Scientist: The target is a serine acetyltransferase from the Terrabacteria group, possibly just one domain of it, with this sequence: MFNRLKEDIDNIMHKDPAIKSVMEVILYPSIHALLFHKVSHKLYKAKLYFLARLISQISRFLTGIEIHPGALIGRRVFIDHGMGVVIGETAEIGDNVTIYHGVTLGGVGTEQGKRHPSIGDNVIIGAGAKILGPIEIGENSKIGANSVVLKSVPKNKTVVGIPGKILEDII

The starting design is an 80-residue minibinder: FHHWVEMVKKELRQLVQRLQRQKREKEREGDYEQAEMLDFHIRSLQMEIRMASEQEGNPEAQMRIIIAALMTLMMAILSQ

Backbone model:
């Protein structure tokens, strides 16, 4: 448990050159949202759905970051600035992912079950990007700011635009 | 409001039952330090649930007690 928290703190220290001391990391919304989510997710797994959602909503109020209790979040995830980030119930986020403010990992349609994106390891999601539906974003890929991504993305690609297109395919 | 409080109390009771099972598992494994920590959180939650029930009809008092129970829940889960 504390090993994962230490990893998240170290990750923020490494990724943000403006930080002057480890004590400043305690002020980061990313750390708070991830701690609240650890609790809400355990409650969700225990089928205590009302408490899980209540904890998640308290987190949203305090941090501006909305993570549904059902979301699966890997190690060393950094939600930079965080305001307006929304992560849906069936979203899956791998390790070492960076998410900028205003990003939506959202569901599409009315289907039950998996309806939110799966984000591979080492993915960077630019500010304001919308990744929608049960699509997969391959590892090491980069999603450009304000992109709207509606189709799965292979590994090691860059996506830009509305609708999102693989940059390597159009240059 | 009253239905909201009853839902919280119901799920807190279910959480208490799960923590009690975990405590017994730690006792069987010989991990008495963790079992005592779980026991502390269990007794705190039970007290808070009982106090909220005694304050039926006083929503301000019930809310304060529920907030304390949520803080205890956070501590119990994060300490595992």
């Amino acid at each position: 448990m504390f090993n994962r928290l230490k990893e998240d703190i170290d990750n923020i220290m490494h990724k943000d050159p403006a930080i002057k001391s480890v004590m400043e990391v305690i002020l980061y919304p990313s750390i708070h949202a991830l701690l609240f989510h650890k609790v809400s997710h355990k409650l969700y797994k225990a089928k205590l759905y009302f408490l899980a959602r209540l904890i998640s909503q308290i987190s949203r109020f305090l941090t501006g970051i909305e993570i549904h209790p059902g979301a699966l979040i890997g190690r060393r995830v950094f939600i930079d600035h965080g305001m307006g980030v929304v992560i849906g119930e069936t979203a899956e986020i791998g390790d070492n992912v960076t998410i900028y403010h205003g990003v939506t990992l959202g569901g599409v349609g009315t289907e039950q079950g998996k309806r939110h994106p799966s984000i591979g390891d080492n993915v960077i999601i630019g500010a304001g990007a919308k990744i929608l539906g049960p699509i997969e974003i391959g590892e090491n890929s980069k999603i450009g700011a304000n992109s709207v991504v509606l189709k799965s993305v292979p590994k090691n690609k860059t996506v830009v635009g509305i609708p999102g297109k693989i940059l390597e395919d159009i240059i | 409001f009253h239905h909201w409080v009853e839902m919280v109390k119901k799920e807190l009771r279910q959480l208490v039952q799960r923590l009690q099972r975990q405590k017994r598992e730690k006792e069987r494994e010989g991990d008495y330090e963790q079992a005592e920590m779980l026991d502390f959180h269990i007794r705190s939650l039970q007290m808070e649930i009982r106090m909220a029930s005694e304050q039926e009809g006083n929503p301000e008092a019930q809310m304060r007690i529920i907030i304390a129970a949520l803080m205890t829940l956070m501590m119990a889960i994060l300490s595992q």

How does it sit on the target?

Colleague: Two of its helices meet a largely hydrophobic, helical surface. On binder helix 1, W4, M7 and V8 gather around target F50, with W4 also reaching target L54. Binder E11 lies against target L48, F50 and L51 and hydrogen-bonds to the backbone of the latter two. Further along, binder L12 meets target L51, binder Q14 and L15 meet target L48 in a loop, and binder R18 meets target A46.

On binder helix 3, L70 rests on target L54, L73 on target L43, and L78 on target V39. Binder M74 spans target F36, V39 and I55, while binder I77 lies across target V39, K42 and L43. All structures and binding effects here are computed, with none tested by experiment.

Scientist: Take that as the working design. True or false: the swap E11W would cost the binder some of its binding.

Colleague: True, binding is predicted to drop. The candidate has no reliable placement on the target, so its new contacts are unknown. Glutamate can accept hydrogen bonds from backbone NH groups and tryptophan cannot play that part, so the swap probably gives up the anchor at target F50 and L51 while adding considerable bulk.

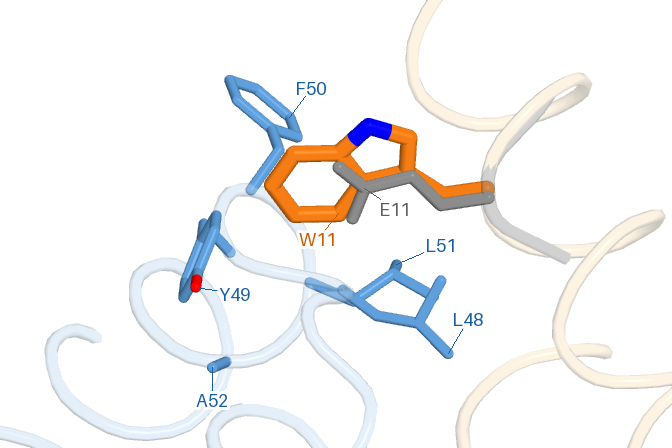
E11W is laid onto the earlier design's pose near target L48, F50 and L51, with the old side chain gray, the new one orange and target residues blue. Each close-up shows one of several predicted models, with close polar atoms joined by dashes; the text goes by what most predictions agree on, which may be fewer bonds.

Scientist: What is the impact of L15N on binding strength?

Colleague: Predicted strength decreases. Binder L15 gave target L48 a nonpolar partner, and with asparagine there the binding mode becomes uncertain. A shorter, polar amide is presumably a poor cover for a leucine.

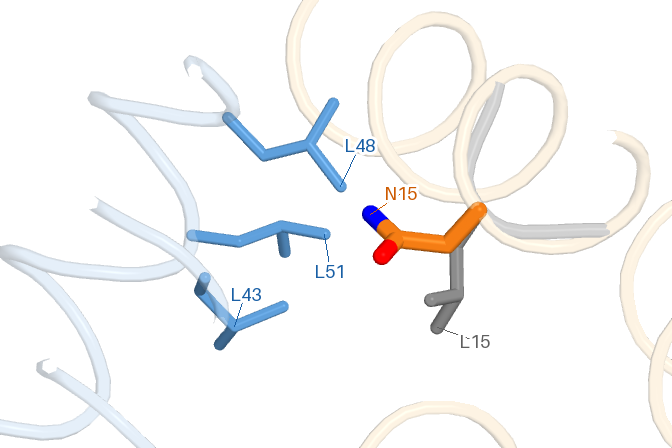
L15N is laid onto the earlier design's pose beside target L43, L48 and L51.

Scientist: Does L73W improve binding, or is it a liability?

Colleague: It's a predicted liability. The leucine sat against target L43, whereas the tryptophan candidate finds no dependable fit. Both side chains are hydrophobic, which suggests that the size or shape of the indole ring is the problem.

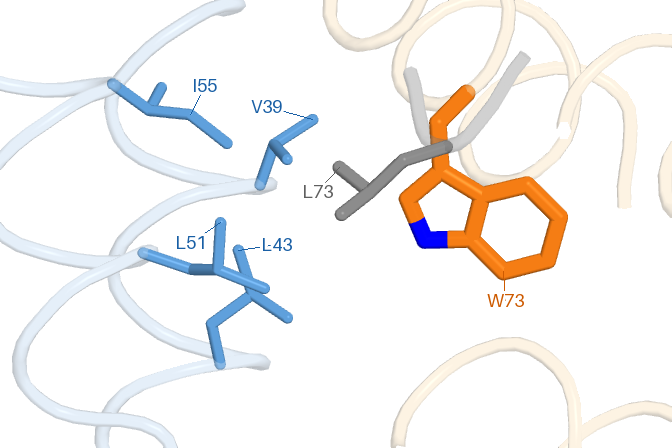
L73W is shown with target V39, L43, L51 and I55.

Scientist: Does the pair R18E/L73W make this a weaker binder?

Colleague: Yes, it is modelled as weaker than the working design. The swaps reverse the charge beside target A46 and again put a large ring by target L43, and the resulting contacts can't be trusted. Since L73W loses on its own, we can say only that R18E fails to rescue it.

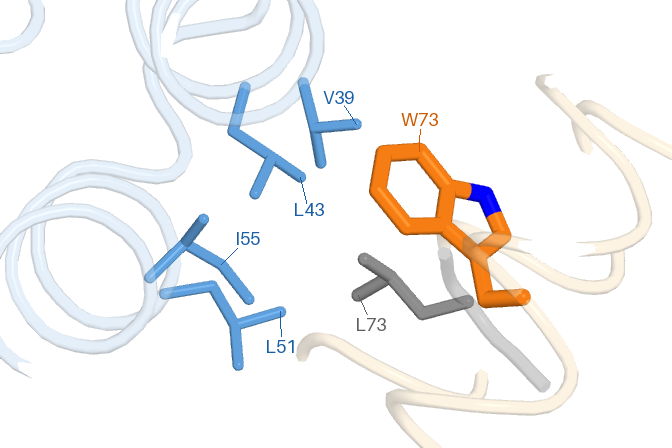
The L73W swap of this pair appears among target V39, L43, L51 and I55.

Scientist: Characterise the binding outcome of M74E/L78A.

Colleague: Binding is predicted to be impaired, with no well-defined complex. Glutamate brings a charge to where methionine met target F36, V39 and I55, and burying a charge without a partner is usually costly. Alanine removes most of a side chain that covered target V39. Either swap could be responsible, or both.

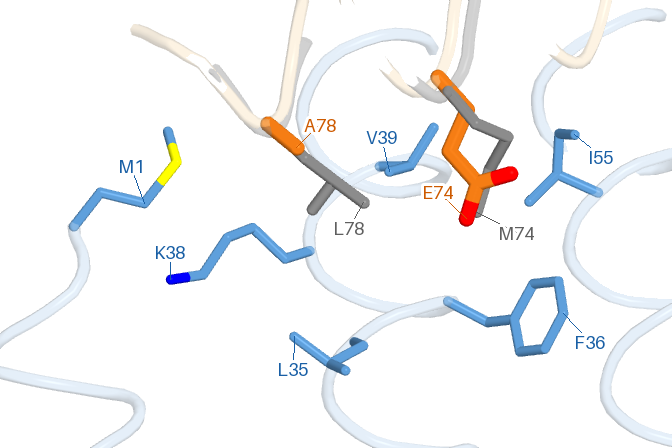
M74E/L78A is laid onto the earlier design's pose near target L35, F36, V39 and I55.

Scientist: True or false: M74L would cost some binding.

Colleague: True, the prediction is a loss, and it leaves the binder's position unresolved. Leucine is similarly greasy but branched. Methionine's slender, flexible chain may be what lets it reach target F36, V39 and I55 together.

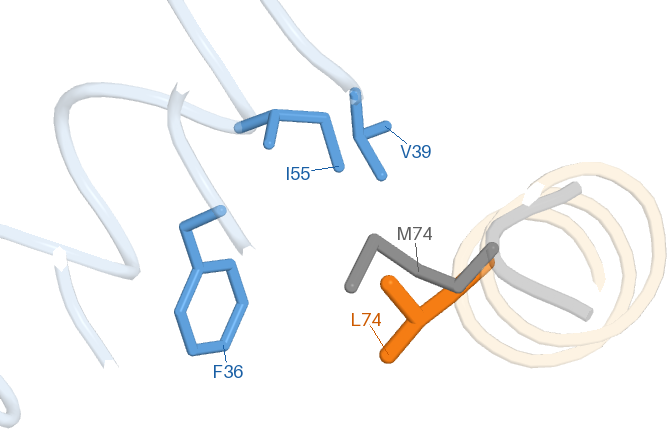
M74L is shown beside target F36, V39 and I55.

Scientist: How does L15I/I77A affect binding strength?

Colleague: Computed strength goes down, and no clear interface emerges. Isoleucine moves the branch point of the side chain facing target L48, while alanine strips away most of the one lying across target V39, K42 and L43. Lost packing is a plausible cause, but the two effects can't be separated.

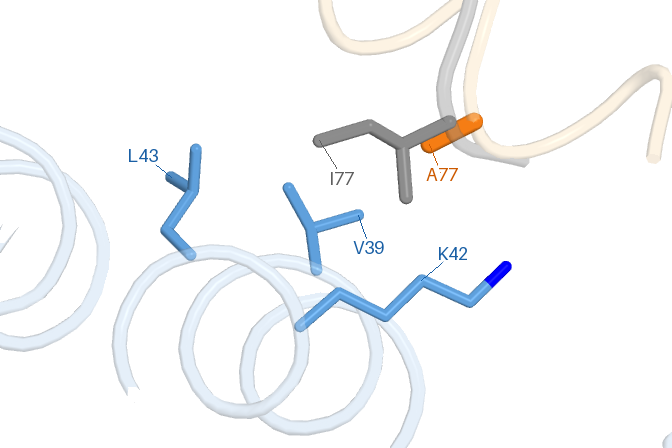
The I77A swap of this pair is shown with target V39, K42 and L43.

Scientist: Is L78V an improvement or a liability?

Colleague: A liability, by prediction. Binder L78 touched target V39, and the valine candidate can't be placed with assurance. Valine is shorter and less suited to a helix, so it may fail to maintain that contact.

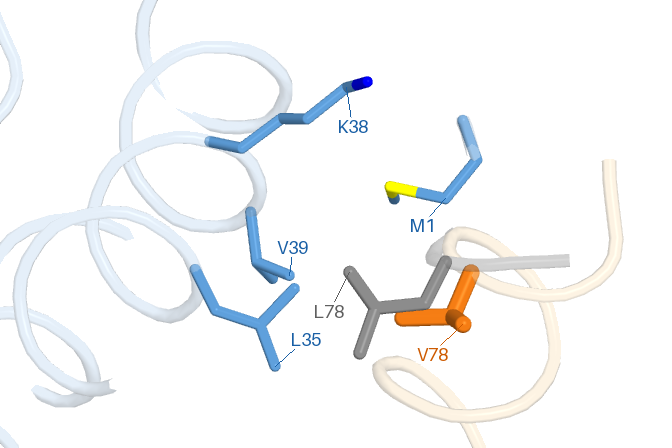
L78V is shown near target M1, L35, K38 and V39.

Scientist: Does L78F make it a weaker binder?

Colleague: Yes, it is expected to be weaker, and its placement is doubtful too. With both a smaller and a larger hydrophobic residue losing, I infer that the spot beside target V39 prefers leucine's particular shape. The starting sequence remains the working design.

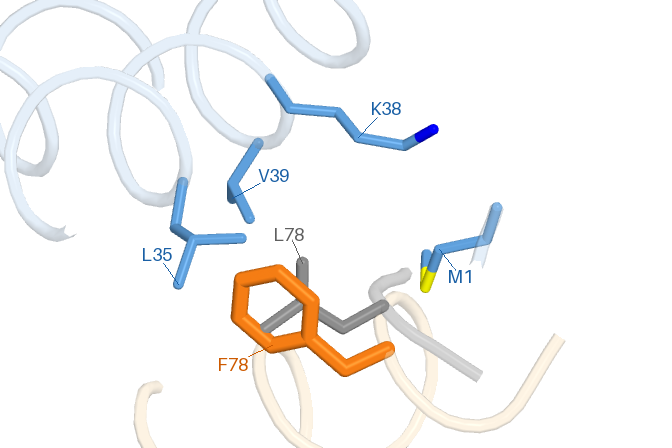
L78F is shown near target M1, L35, K38 and V39.

Scientist: How would you characterise the outcome of W4F?

Colleague: Greatly improved binding in the prediction, and this becomes the working design. Phenylalanine keeps tryptophan's partners, target F50 and L54, and over on helix 3, binder L73 picks up target I55. The smaller ring may let the binder settle more snugly, though the contacts alone don't account for so large a gain.

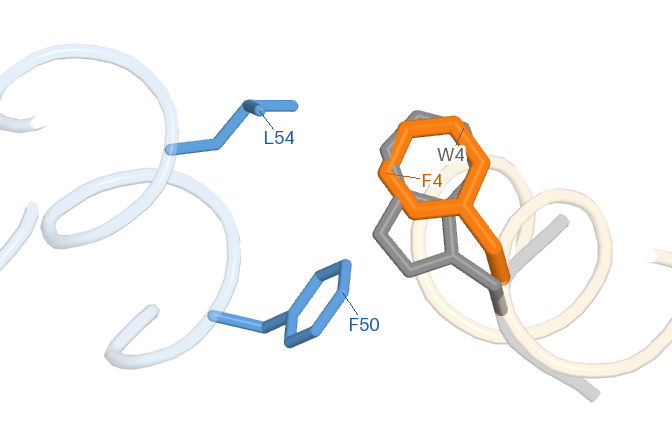
W4F is shown against target F50 and L54.

Scientist: With F4 carried forward, true or false: L70A/M74F would cost some binding.

Colleague: True, and the predicted loss is large. Alanine shortens the side chain that met target L54, and phenylalanine sets a rigid ring where methionine met target F36, V39 and I55. No credible arrangement results. A gap at one site and crowding at the other are both possible, but neither swap is isolated.

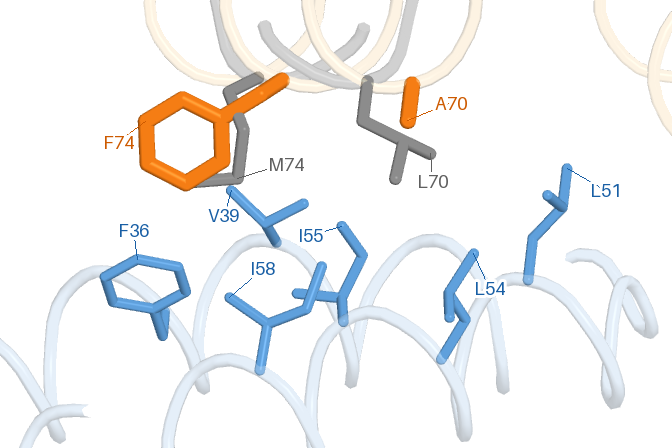
L70A/M74F is shown with target F36, V39, L54 and I55.

Scientist: Identify the impact of M7F/V8G on binding strength.

Colleague: Modelled strength falls sharply, and where the binder sits becomes unclear. Both original residues bordered target F50. Glycine removes a side chain and tends to loosen a helix, while the added ring could crowd that target phenylalanine. Either might disrupt the cluster.

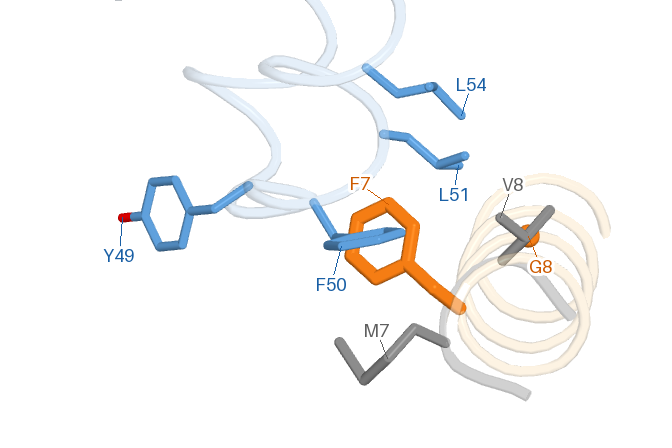
M7F/V8G is laid onto the earlier design's pose near target Y49, F50, L51 and L54.

Scientist: Does V8I/E11L help binding or hinder it?

Colleague: It is predicted to hinder it badly, leaving no trustworthy contacts to inspect. Isoleucine adds bulk beside target F50, and leucine cannot make glutamate's hydrogen bonds to the backbone of target F50 and L51. Together with E11W, this suggests those bonds matter, although V8I may share the blame.

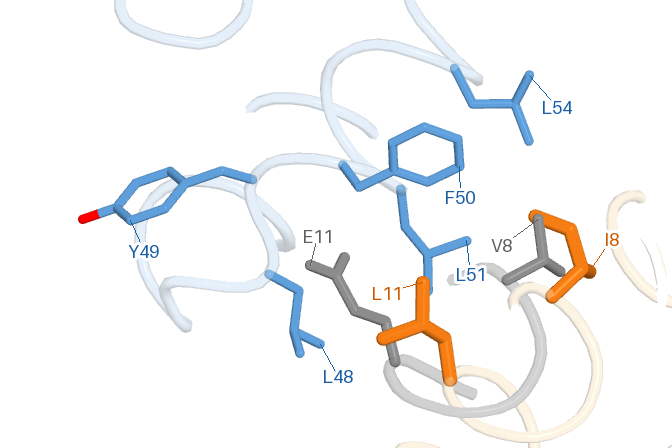
V8I/E11L is shown with target L48, F50, L51 and L54.

Scientist: Does R18I/I77L make this a weaker binder?

Colleague: No, a stronger one by prediction, so both swaps join F4 in the working design. Where binder R18 rested on target A46, I18 only grazes target A46 and L48. Binder L77 keeps the contacts with target V39 and L43, while the packing against target K42 gives way to a backbone hydrogen bond with it. That bond or leucine's liking for helices may help, but neither swap can take the credit alone.

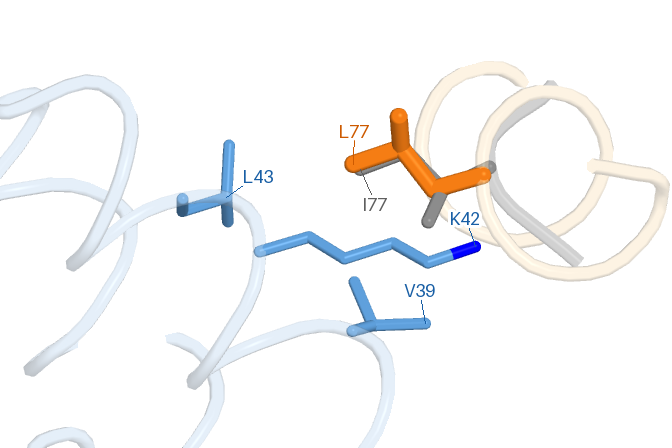
The I77L swap of this pair is shown with target V39, K42 and L43.

Scientist: Characterise the binding outcome of L12A/L78R.

Colleague: Predicted binding is severely impaired. Binder A12 hardly reaches target L51, which the leucine covered, and binder R78 lies against target M1 instead of V39. Neighbours rearrange too: binder L15 gains target L43, while binder L73 trades target L43 for L51. The new contacts apparently don't make up for the lost leucine packing, though each swap's share is unknown.

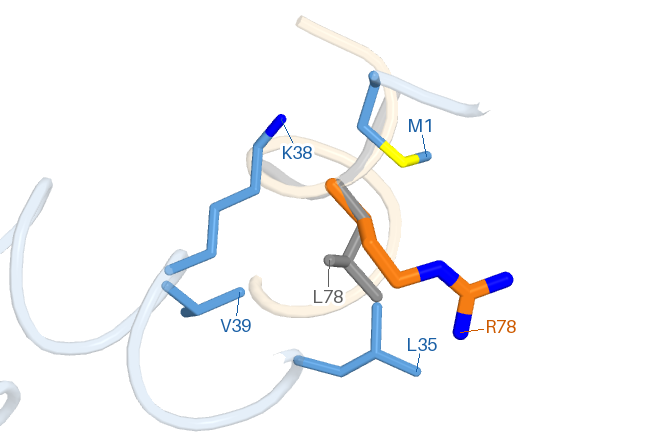
The L78R swap of this pair is shown near target M1, L35, K38 and V39.

Scientist: Which design ranks highest overall?

Colleague: The one carrying W4F/R18I/I77L. It is predicted to bind far better than the start, with a confidently modelled interface: FHHFVEMVKKELRQLVQILQRQKREKEREGDYEQAEMLDFHIRSLQMEIRMASEQEGNPEAQMRIIIAALMTLMMALLSQ

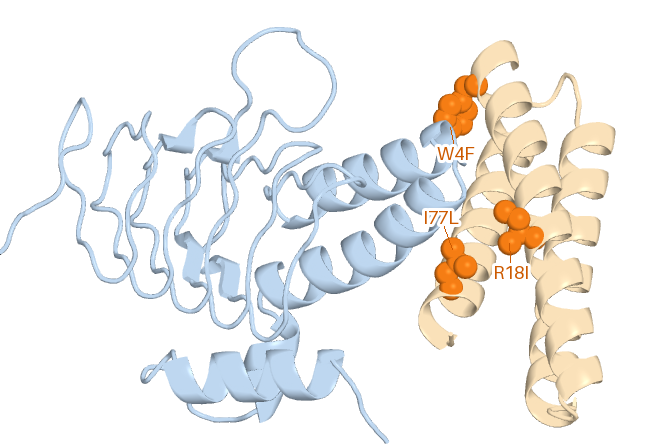
The whole final complex is shown with the target pale blue, the binder pale orange and the side chains that differ from the start as orange spheres.

Scientist: So what does this target want from a binder?

Colleague: The predictions favor closely fitted hydrophobic side chains around a polar anchor. On binder helix 1, that means phenylalanine over tryptophan at position 4, against target F50 and L54, and glutamate at 11 to bond with the backbone of target F50 and L51. Binder L15 supplies nonpolar cover for target L48. Keeping binder M7, V8 and L12 is also favored, though only paired swaps speak to them.

On binder helix 3, they favor flexible methionine at 74 against target F36, V39 and I55, leucine at 73 against target L43 and I55, and leucine at 78 against target V39. Support for binder L70 comes only from a pair, and binder L77 and I18 are favored only as a combination.

The predictions argue against removing the glutamate anchor, putting polar or charged groups on the hydrophobic contacts, trimming those contacts to alanine or glycine, and adding rings at binder positions 73, 74 or 78. Shape appears to count as well as hydrophobicity, since even the mild swaps M74L and L78V lower predicted binding.